The target is a cupin domain-containing protein from Pseudomonadota. The binder sits against a long loop of the target and the strands beside it, a site that mixes nonpolar side chains with positively charged ones.

Target sequence: MPIVQLSQAQQQTLSAPQDVGLPLSSPPSRIATHDAEPDAGVETGVWECTPGRWRRQIKNAEFCHFIQGRCRFIADSGEVFHIQAGDALYFPAHSEGIWEVDETVRKTYCLLP

Starting minibinder, 87 residues: QLSLAEQVIIAAEYFAELFERGGLPPTPRLSREDLRALYDSLRIFARILREGRPIPSPEDDPPDEYRMIIDFLRAYFREAGIPFPLD

Predicted complex (target, then binder):
């Protein structure tokens, strides 16, 4: 496993945006990503999501740090996490809920085994 | 045995049929606006799957995405008191 660096993550060029998997608003939120080391088996990168509401399952445990924007994650338990730039979250594997994105969010993330 | 793609098609088309006939009530978790957004997406997903193409998903592999859609619709139908077509 190499050392991976996400230099200037706020300015990282991302993939073409794609509609989220299960949108609950119109127009759908769109996601763009940068995979920091796609061939090395390293699951870290930058992720961006445009405003909207959508259903998400988070399969792998994940630590992430939001560097831009404002949103909420409404867990299926009913617990609501209000998120803004500067906030970090740990998602246990198989977390499920709804994203509500108010202002385009950008985060760095690392998926954990 | 029905593939996950076939299950999504069945559930999505049934949802769309009921939506068009005014048979889908809002619930505490899904407003009328939410149901319209879901309807718009599920019609497209069913068409793509019938064409033999996978639904694009930036976050998940197709089997995981399809299972999530099926589970979400099943939960909605249960909350709405409508029998789910795959049960």
């Amino acid at each position: 496993m190499p050392i991976v660096q996400l230099s200037q993550a706020q300015q990282q060029t991302l993939s073409a945006p794609q509609d989220v998997g299960l949108p609950l608003s119109s127009p759908p939120s769109r996601i763009a990503t940068h995979d920091a080391e796609p061939d090395a088996g390293v699951e870290t990168g930058v992720w961006e999501c445009t405003p909207g509401r959508w259903r998400r399952q988070i399969k792998n445990a994940e630590f992430c740090h939001f560097i831009q924007g404002r949103c909420r994650f409404i867990a299926d338990s009913g617990e609501v996490f209000h998120i803004q730039a500067g906030d970090a979250l740990y998602f246990p594997a198989h977390s499920e809920g709804i994203w509500e994105v108010d202002e385009t969010v950008r985060k760095t993330y690392c998926l954990l085994p | 045995q029905l593939s996950l793609a076939e299950q999504v098609i069945i559930a999505a088309e049934y949802f769309a049929e009921l939506f068009e006939r005014g048979g889908l009530p809002p619930t505490p978790r899904l407003s009328r606006e939410d149901l319209r957004a879901l309807y718009d997406s599920l019609r497209i997903f069913a068409r793509i799957l019938r064409e033999g193409r996978p639904i694009p998903s930036p976050e998940d592999d197709p089997p995981d995405e399809y299972r999530m859609i099926i589970d979400f619709l099943r939960a909605y139908f249960r909350e709405a008191g409508i029998p789910f077509p795959l049960d």

The binder's second and third helices cover the target loop from G21 to S25, while its acidic residues meet target R53, R56 and K59. All structures and binding outcomes here are computed predictions, untested by experiment.

## Design 1: A16V and D64Y

Binder A16 has no steady target contact, while D64, in helix 3, forms a salt bridge with target K59 and a backbone hydrogen bond to Q57. With A16V and D64Y, predicted binding is stronger, and both are carried forward. Y64 lies against target Q57 and K59, and binder D61 now pairs with K59. Since V16 stays out of the interface, the tyrosine is the likelier contributor.

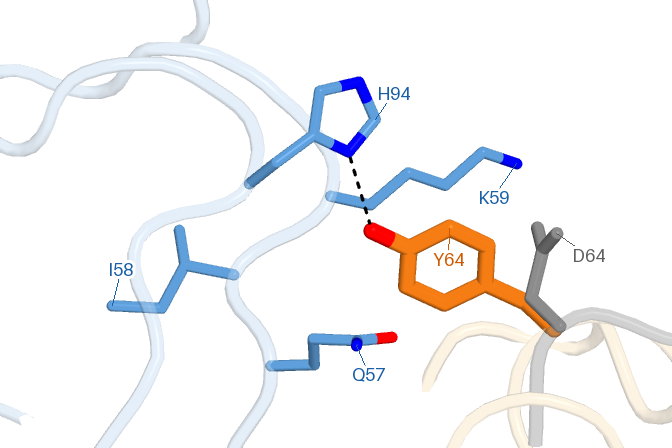
D64Y beside target Q57 and K59, with the old side chain gray, the new one orange and target residues blue. Throughout, dashed lines are the polar contacts of just the one model drawn; a bond that most other predictions lack is treated as absent in the text.

## Design 2: D34E and E65I

D34E lengthens the binder acid paired with target R53, and E65I replaces a residue that grazes target G21. The prediction is essentially unchanged, so neither is kept. E34 holds the salt bridge and reaches target L24, and I65 rests on G21, but binder L30 loses its contact with L24, perhaps offsetting these gains.

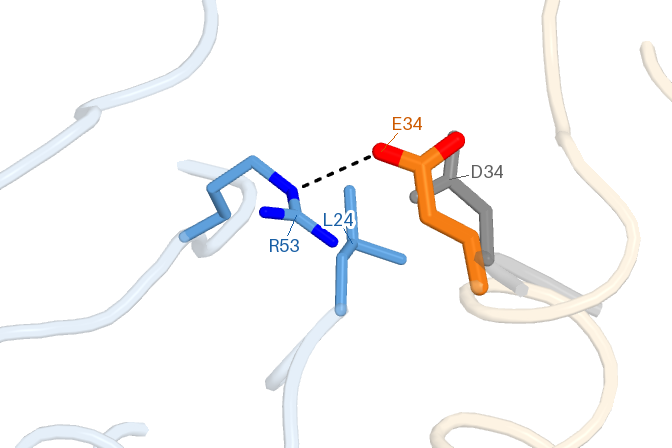
D34E with target L24 and R53.

## Design 3: Y64Q and D71N

Y64Q removes the ring lying against target Q57 and K59, while D71N neutralizes an acid just within reach of Q57. This design comes out far behind in the prediction and is dropped. It has no reliable bound arrangement, so contacts cannot show which substitution is responsible.

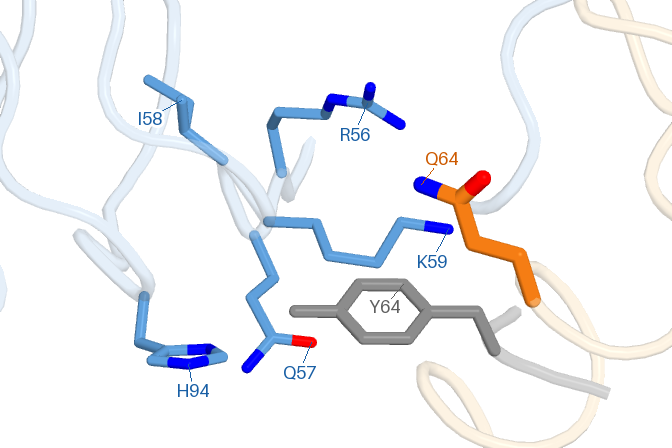
Y64Q near target Q57, K59 and H94.

## Design 4: Y64E

Y64E alone exchanges the same ring for an acid next to target K59. Predicted binding is much weaker, with no dependable placement of the binder, and Y64 stays. A complementary charge apparently cannot replace the broad surface of the tyrosine.

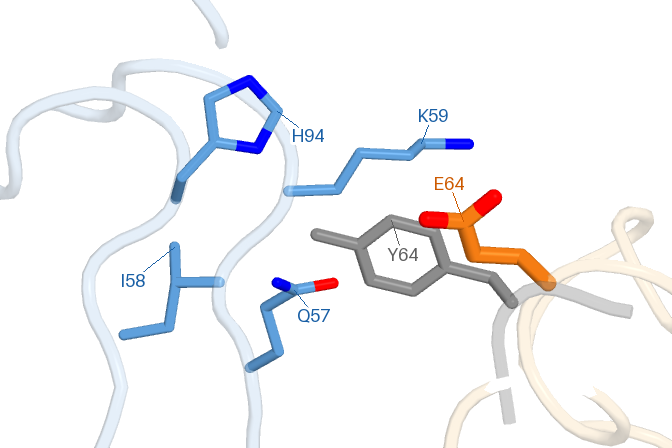
Y64E near target Q57, K59 and H94.

## Design 5: D34E and P63E

D34E again extends the partner of target R53, now alongside P63E at a helix 3 position with no steady target contact. The pair is predicted to boost binding and joins the best design so far. E34 touches target L24 as well as R53, while E63 makes no lasting contact. In the binder's loop, P56 gains target Q18 and E59 gains K59. D34E brought no gain in design 2, so replacing the proline may help by letting this loop settle differently.

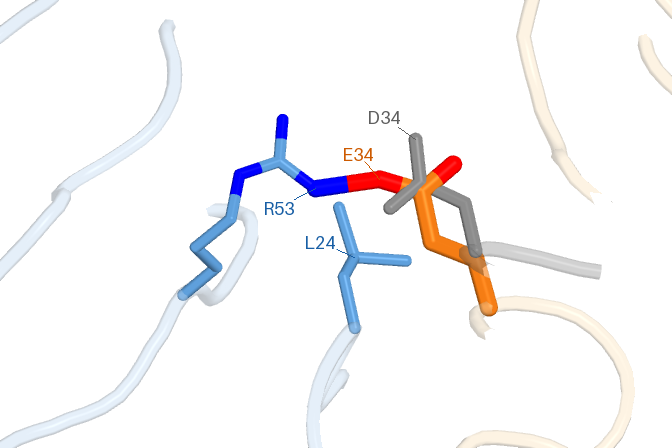
D34E beside target L24 and R53.

## Design 6: E59Q and M68D

E59Q neutralizes the binder acid that pairs with target R56, and M68D replaces a methionine nestled among target L22, R55, R56 and Q57. The result is expected to be a much weaker binder and is set aside. Q59 offers R56 a hydrogen bond in place of the salt bridge, and D68 scarcely reaches the target. Lost charge pairing, lost packing or both could be responsible.

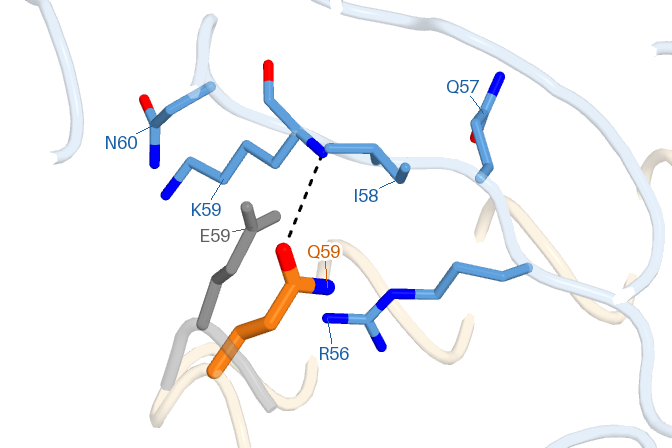
E59Q with target R56, K59 and N60.

## Design 7: S41N and Y64D

S41N enlarges a residue resting on target P23. Y64D restores the original aspartate where tyrosine now touches target Q57, K59 and H94. In the prediction the design falls far behind, and neither is kept. N41 still meets P23, but D64 engages only K59. Although the substitutions are not separated, the loss fits a preference for the aromatic ring at position 64.

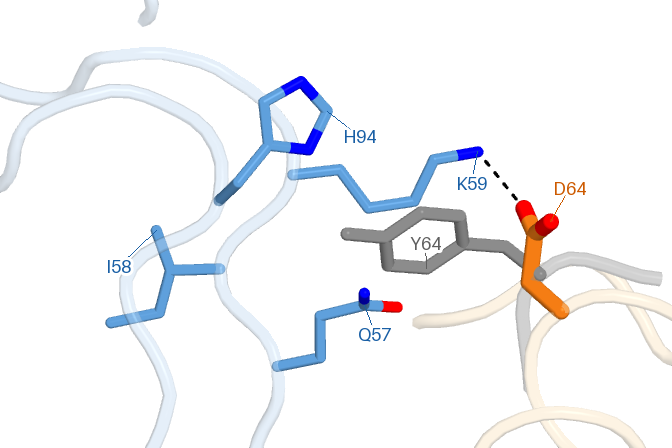
Y64D facing target Q57, K59 and H94.

## Design 8: L30N and D61Q

L30N alters a binder loop residue that brushes target L24, and D61Q replaces an acid paired with target K59. Predicted binding holds level, and the best design so far stands. Both new residues only skim the target, while binder S57 and P58 gain contact with target Q18. The salt bridge seems dispensable, or else the new contacts compensate.

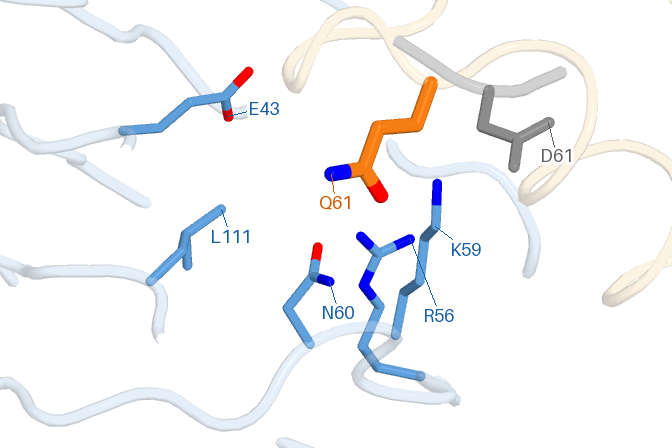
D61Q near target K59 and N60.

## Design 9: P56V and F72I

Binder P56 lies against target Q18, and F72 against target L22 and R55. Together, P56V and F72I are predicted to diminish binding sharply and are discarded. No convincing complex emerges. The loss of either proline's rigidity or phenylalanine's flat surface might account for this.

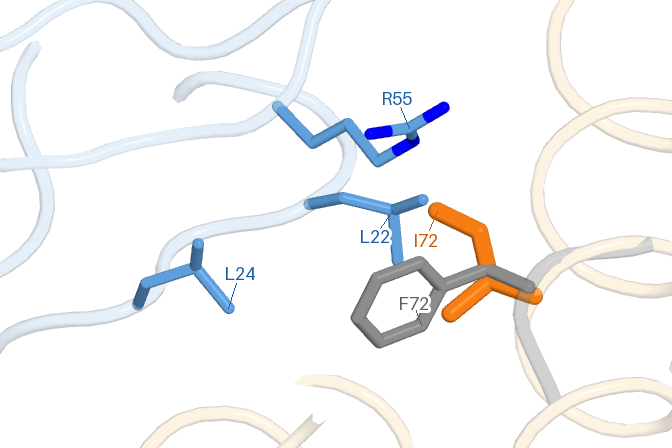
F72I with target L22, L24 and R55.

## Design 10: F45K

F45K replaces a helix 2 ring that rests on target G21. This substitution comes out ahead in the prediction and is retained. K45 keeps the contact and adds a hydrogen bond to the G21 backbone. Glycine leaves its polar backbone accessible, which may suit a polar neighbor better than a bulky hydrophobic one.

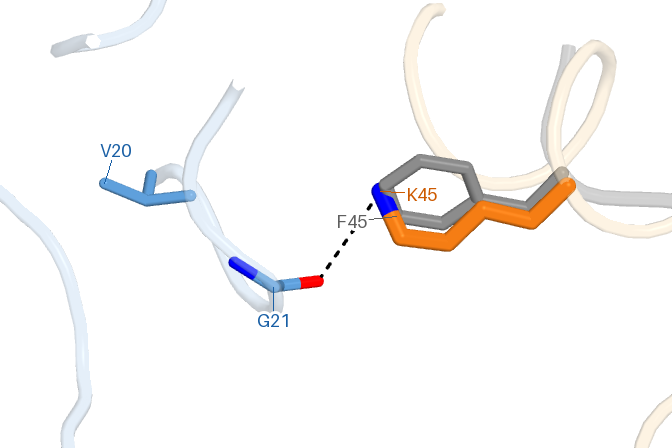
F45K beside target V20 and G21.

## Design 11: A37V and S41V

A37V and S41V enlarge two small binder residues, the first touching target L24 and S25 and the second P23. The prediction hardly moves, and neither is adopted. Both valines preserve those contacts, and V37 also reaches P23. This face of helix 2 seems to accept a little extra bulk without profiting from it.

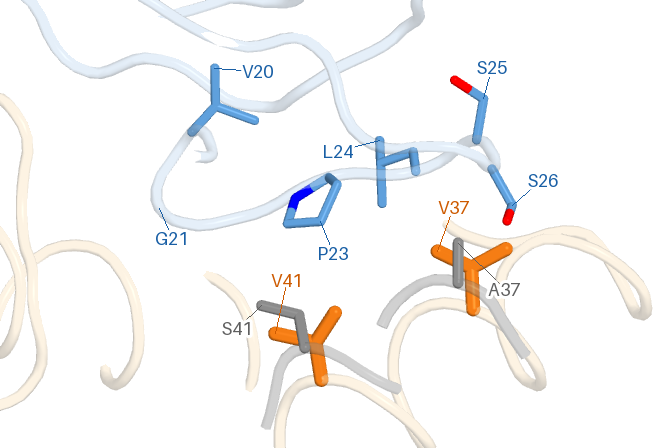
A37V and S41V along target P23, L24 and S25.

## Design 12: A37L and F72I

A37L puts a larger side chain by target L24 and S25, while F72I again removes the ring from L22 and R55. Predicted binding is far weaker, so both are dropped. The new residues keep the same partners, but binder S41 loses target P23 and P56 loses Q18. Leucine may push helix 2 away, although F72I, shared with design 9, is also a suspect.

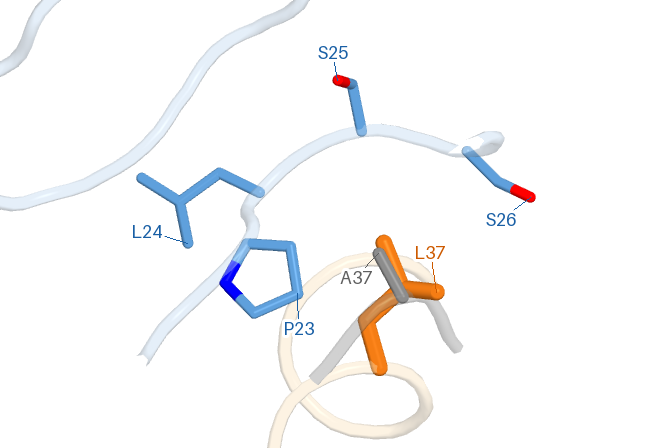
A37L beside target P23, L24 and S25.

## Design 13: K45S and P56V

K45S shortens the lysine bonded to target G21, and P56V replaces the proline on target Q18. The design ties with the best design so far in the prediction and is not kept. V56 still touches Q18, whereas S45 has no steady contact. The benefit of F45K may therefore owe more to removing phenylalanine than to the hydrogen bond. Tolerance of V56 also points toward F72I as the problem in design 9.

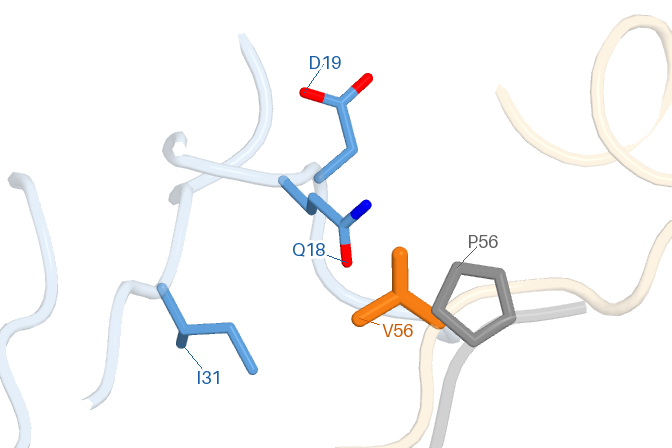
P56V near target Q18, D19 and I31.

## Design 14: E65L

E65L makes a binder residue at the edge of target G21 nonpolar. Predicted binding is about the same, and E65 stays. L65 settles onto G21, as isoleucine did in design 2, which suggests that covering this small patch is worth little.

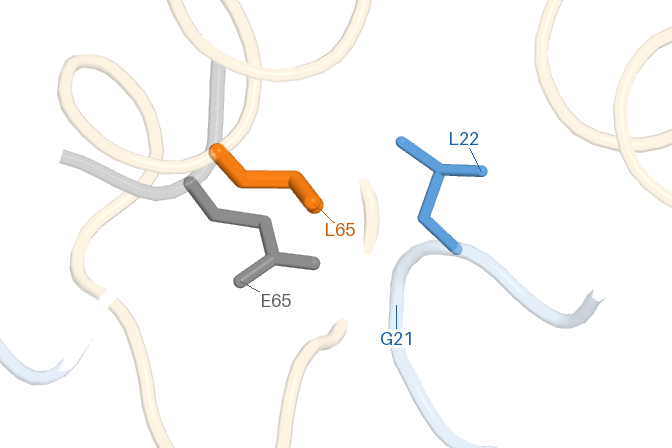
E65L with target G21 and L22.

## Design 15: E34M and D40L

E34M removes the acid that pairs with target R53 and touches L24, and D40L removes one that grazes target S26. A much weaker binder is expected, and the pair is rejected. M34 touches both partners but cannot form a salt bridge. The binder also shifts, and its E59 loses the salt bridge to target R56. The charge at position 34 plausibly helps hold the binder in place, though D40L may contribute to the loss.

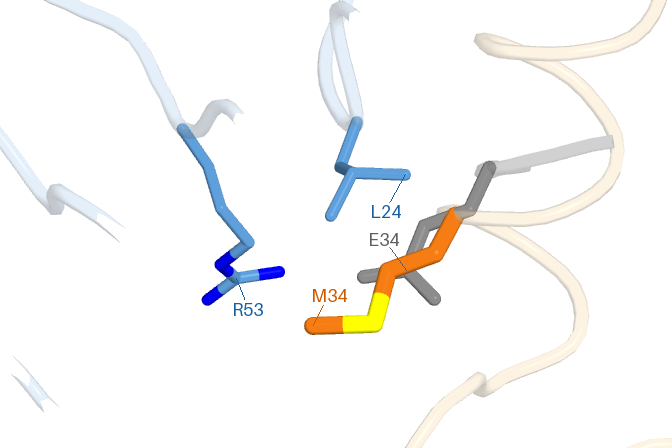
E34M against target L24 and R53.

## Design 16: L38F and E65L

L38F enlarges a helix 2 residue lying on target L22, and E65L returns at the margin of target G21. The combination is predicted to boost binding, and both are carried forward. F38 spans target L22 and P23, while L65 only brushes G21. Because E65L alone made no difference, the ring's wider coverage of this nonpolar stretch probably explains the gain.

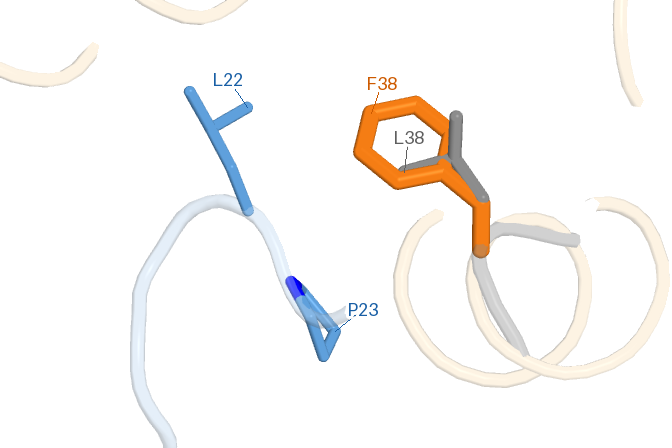
L38F beside target L22 and P23.

## Design 17: E34R

E34R reverses the charge of the binder residue that meets target R53 and L24. It comes out far behind in the prediction, without a reliable bound arrangement, and E34 is retained. Trading a salt bridge for repulsion between two arginines is the likely cause.

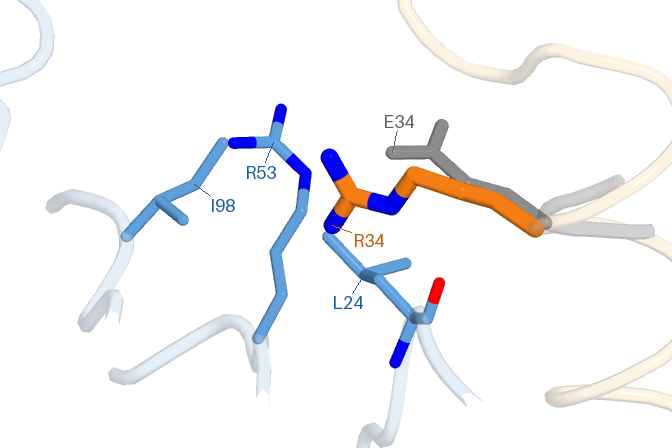
E34R laid onto the earlier design's pose, near target L24 and R53.

## What the target wants

Design 16 is the best overall, with predicted binding far stronger than at the start. It carries A16V, D34E, L38F, F45K, P63E, D64Y and E65L.

Final sequence: QLSLAEQVIIAAEYFVELFERGGLPPTPRLSREELRAFYDSLRIKARILREGRPIPSPEDDPEYLYRMIIDFLRAYFREAGIPFPLD

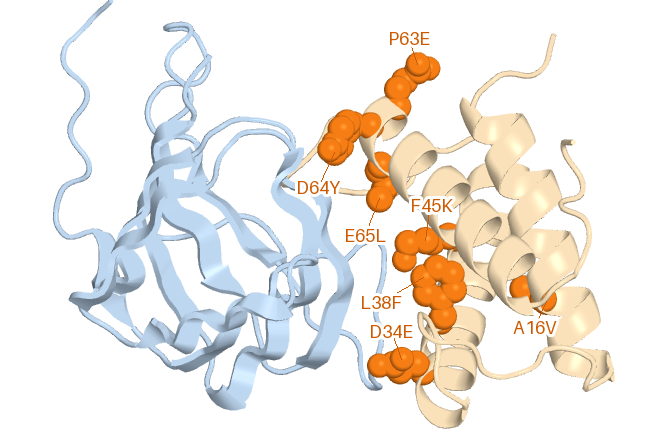
The whole final complex, with the target pale blue, the binder pale orange and side chains that differ from the start as orange spheres.

The predictions favor aromatic side chains at three binder positions: F38 over target L22 and P23, Y64 against Q57 and K59, and probably F72 against L22 and R55. They also favor an acid at binder position 34, opposite target R53. Binder E59 and D60 pair with target R56, and M68 rests on Q57. E59 and M68 are best preserved, although they were changed only together.

Along the target loop, small residues suffice at binder positions 37 and 41, and a polar residue is preferred to phenylalanine at 45. Positions 30, 56, 61 and 65 appear more forgiving. The predictions argue against reversing the charge at 34 or replacing Y64 with an acid, and, less certainly, against a neutral residue at 34, glutamine at 64 or isoleucine at 72.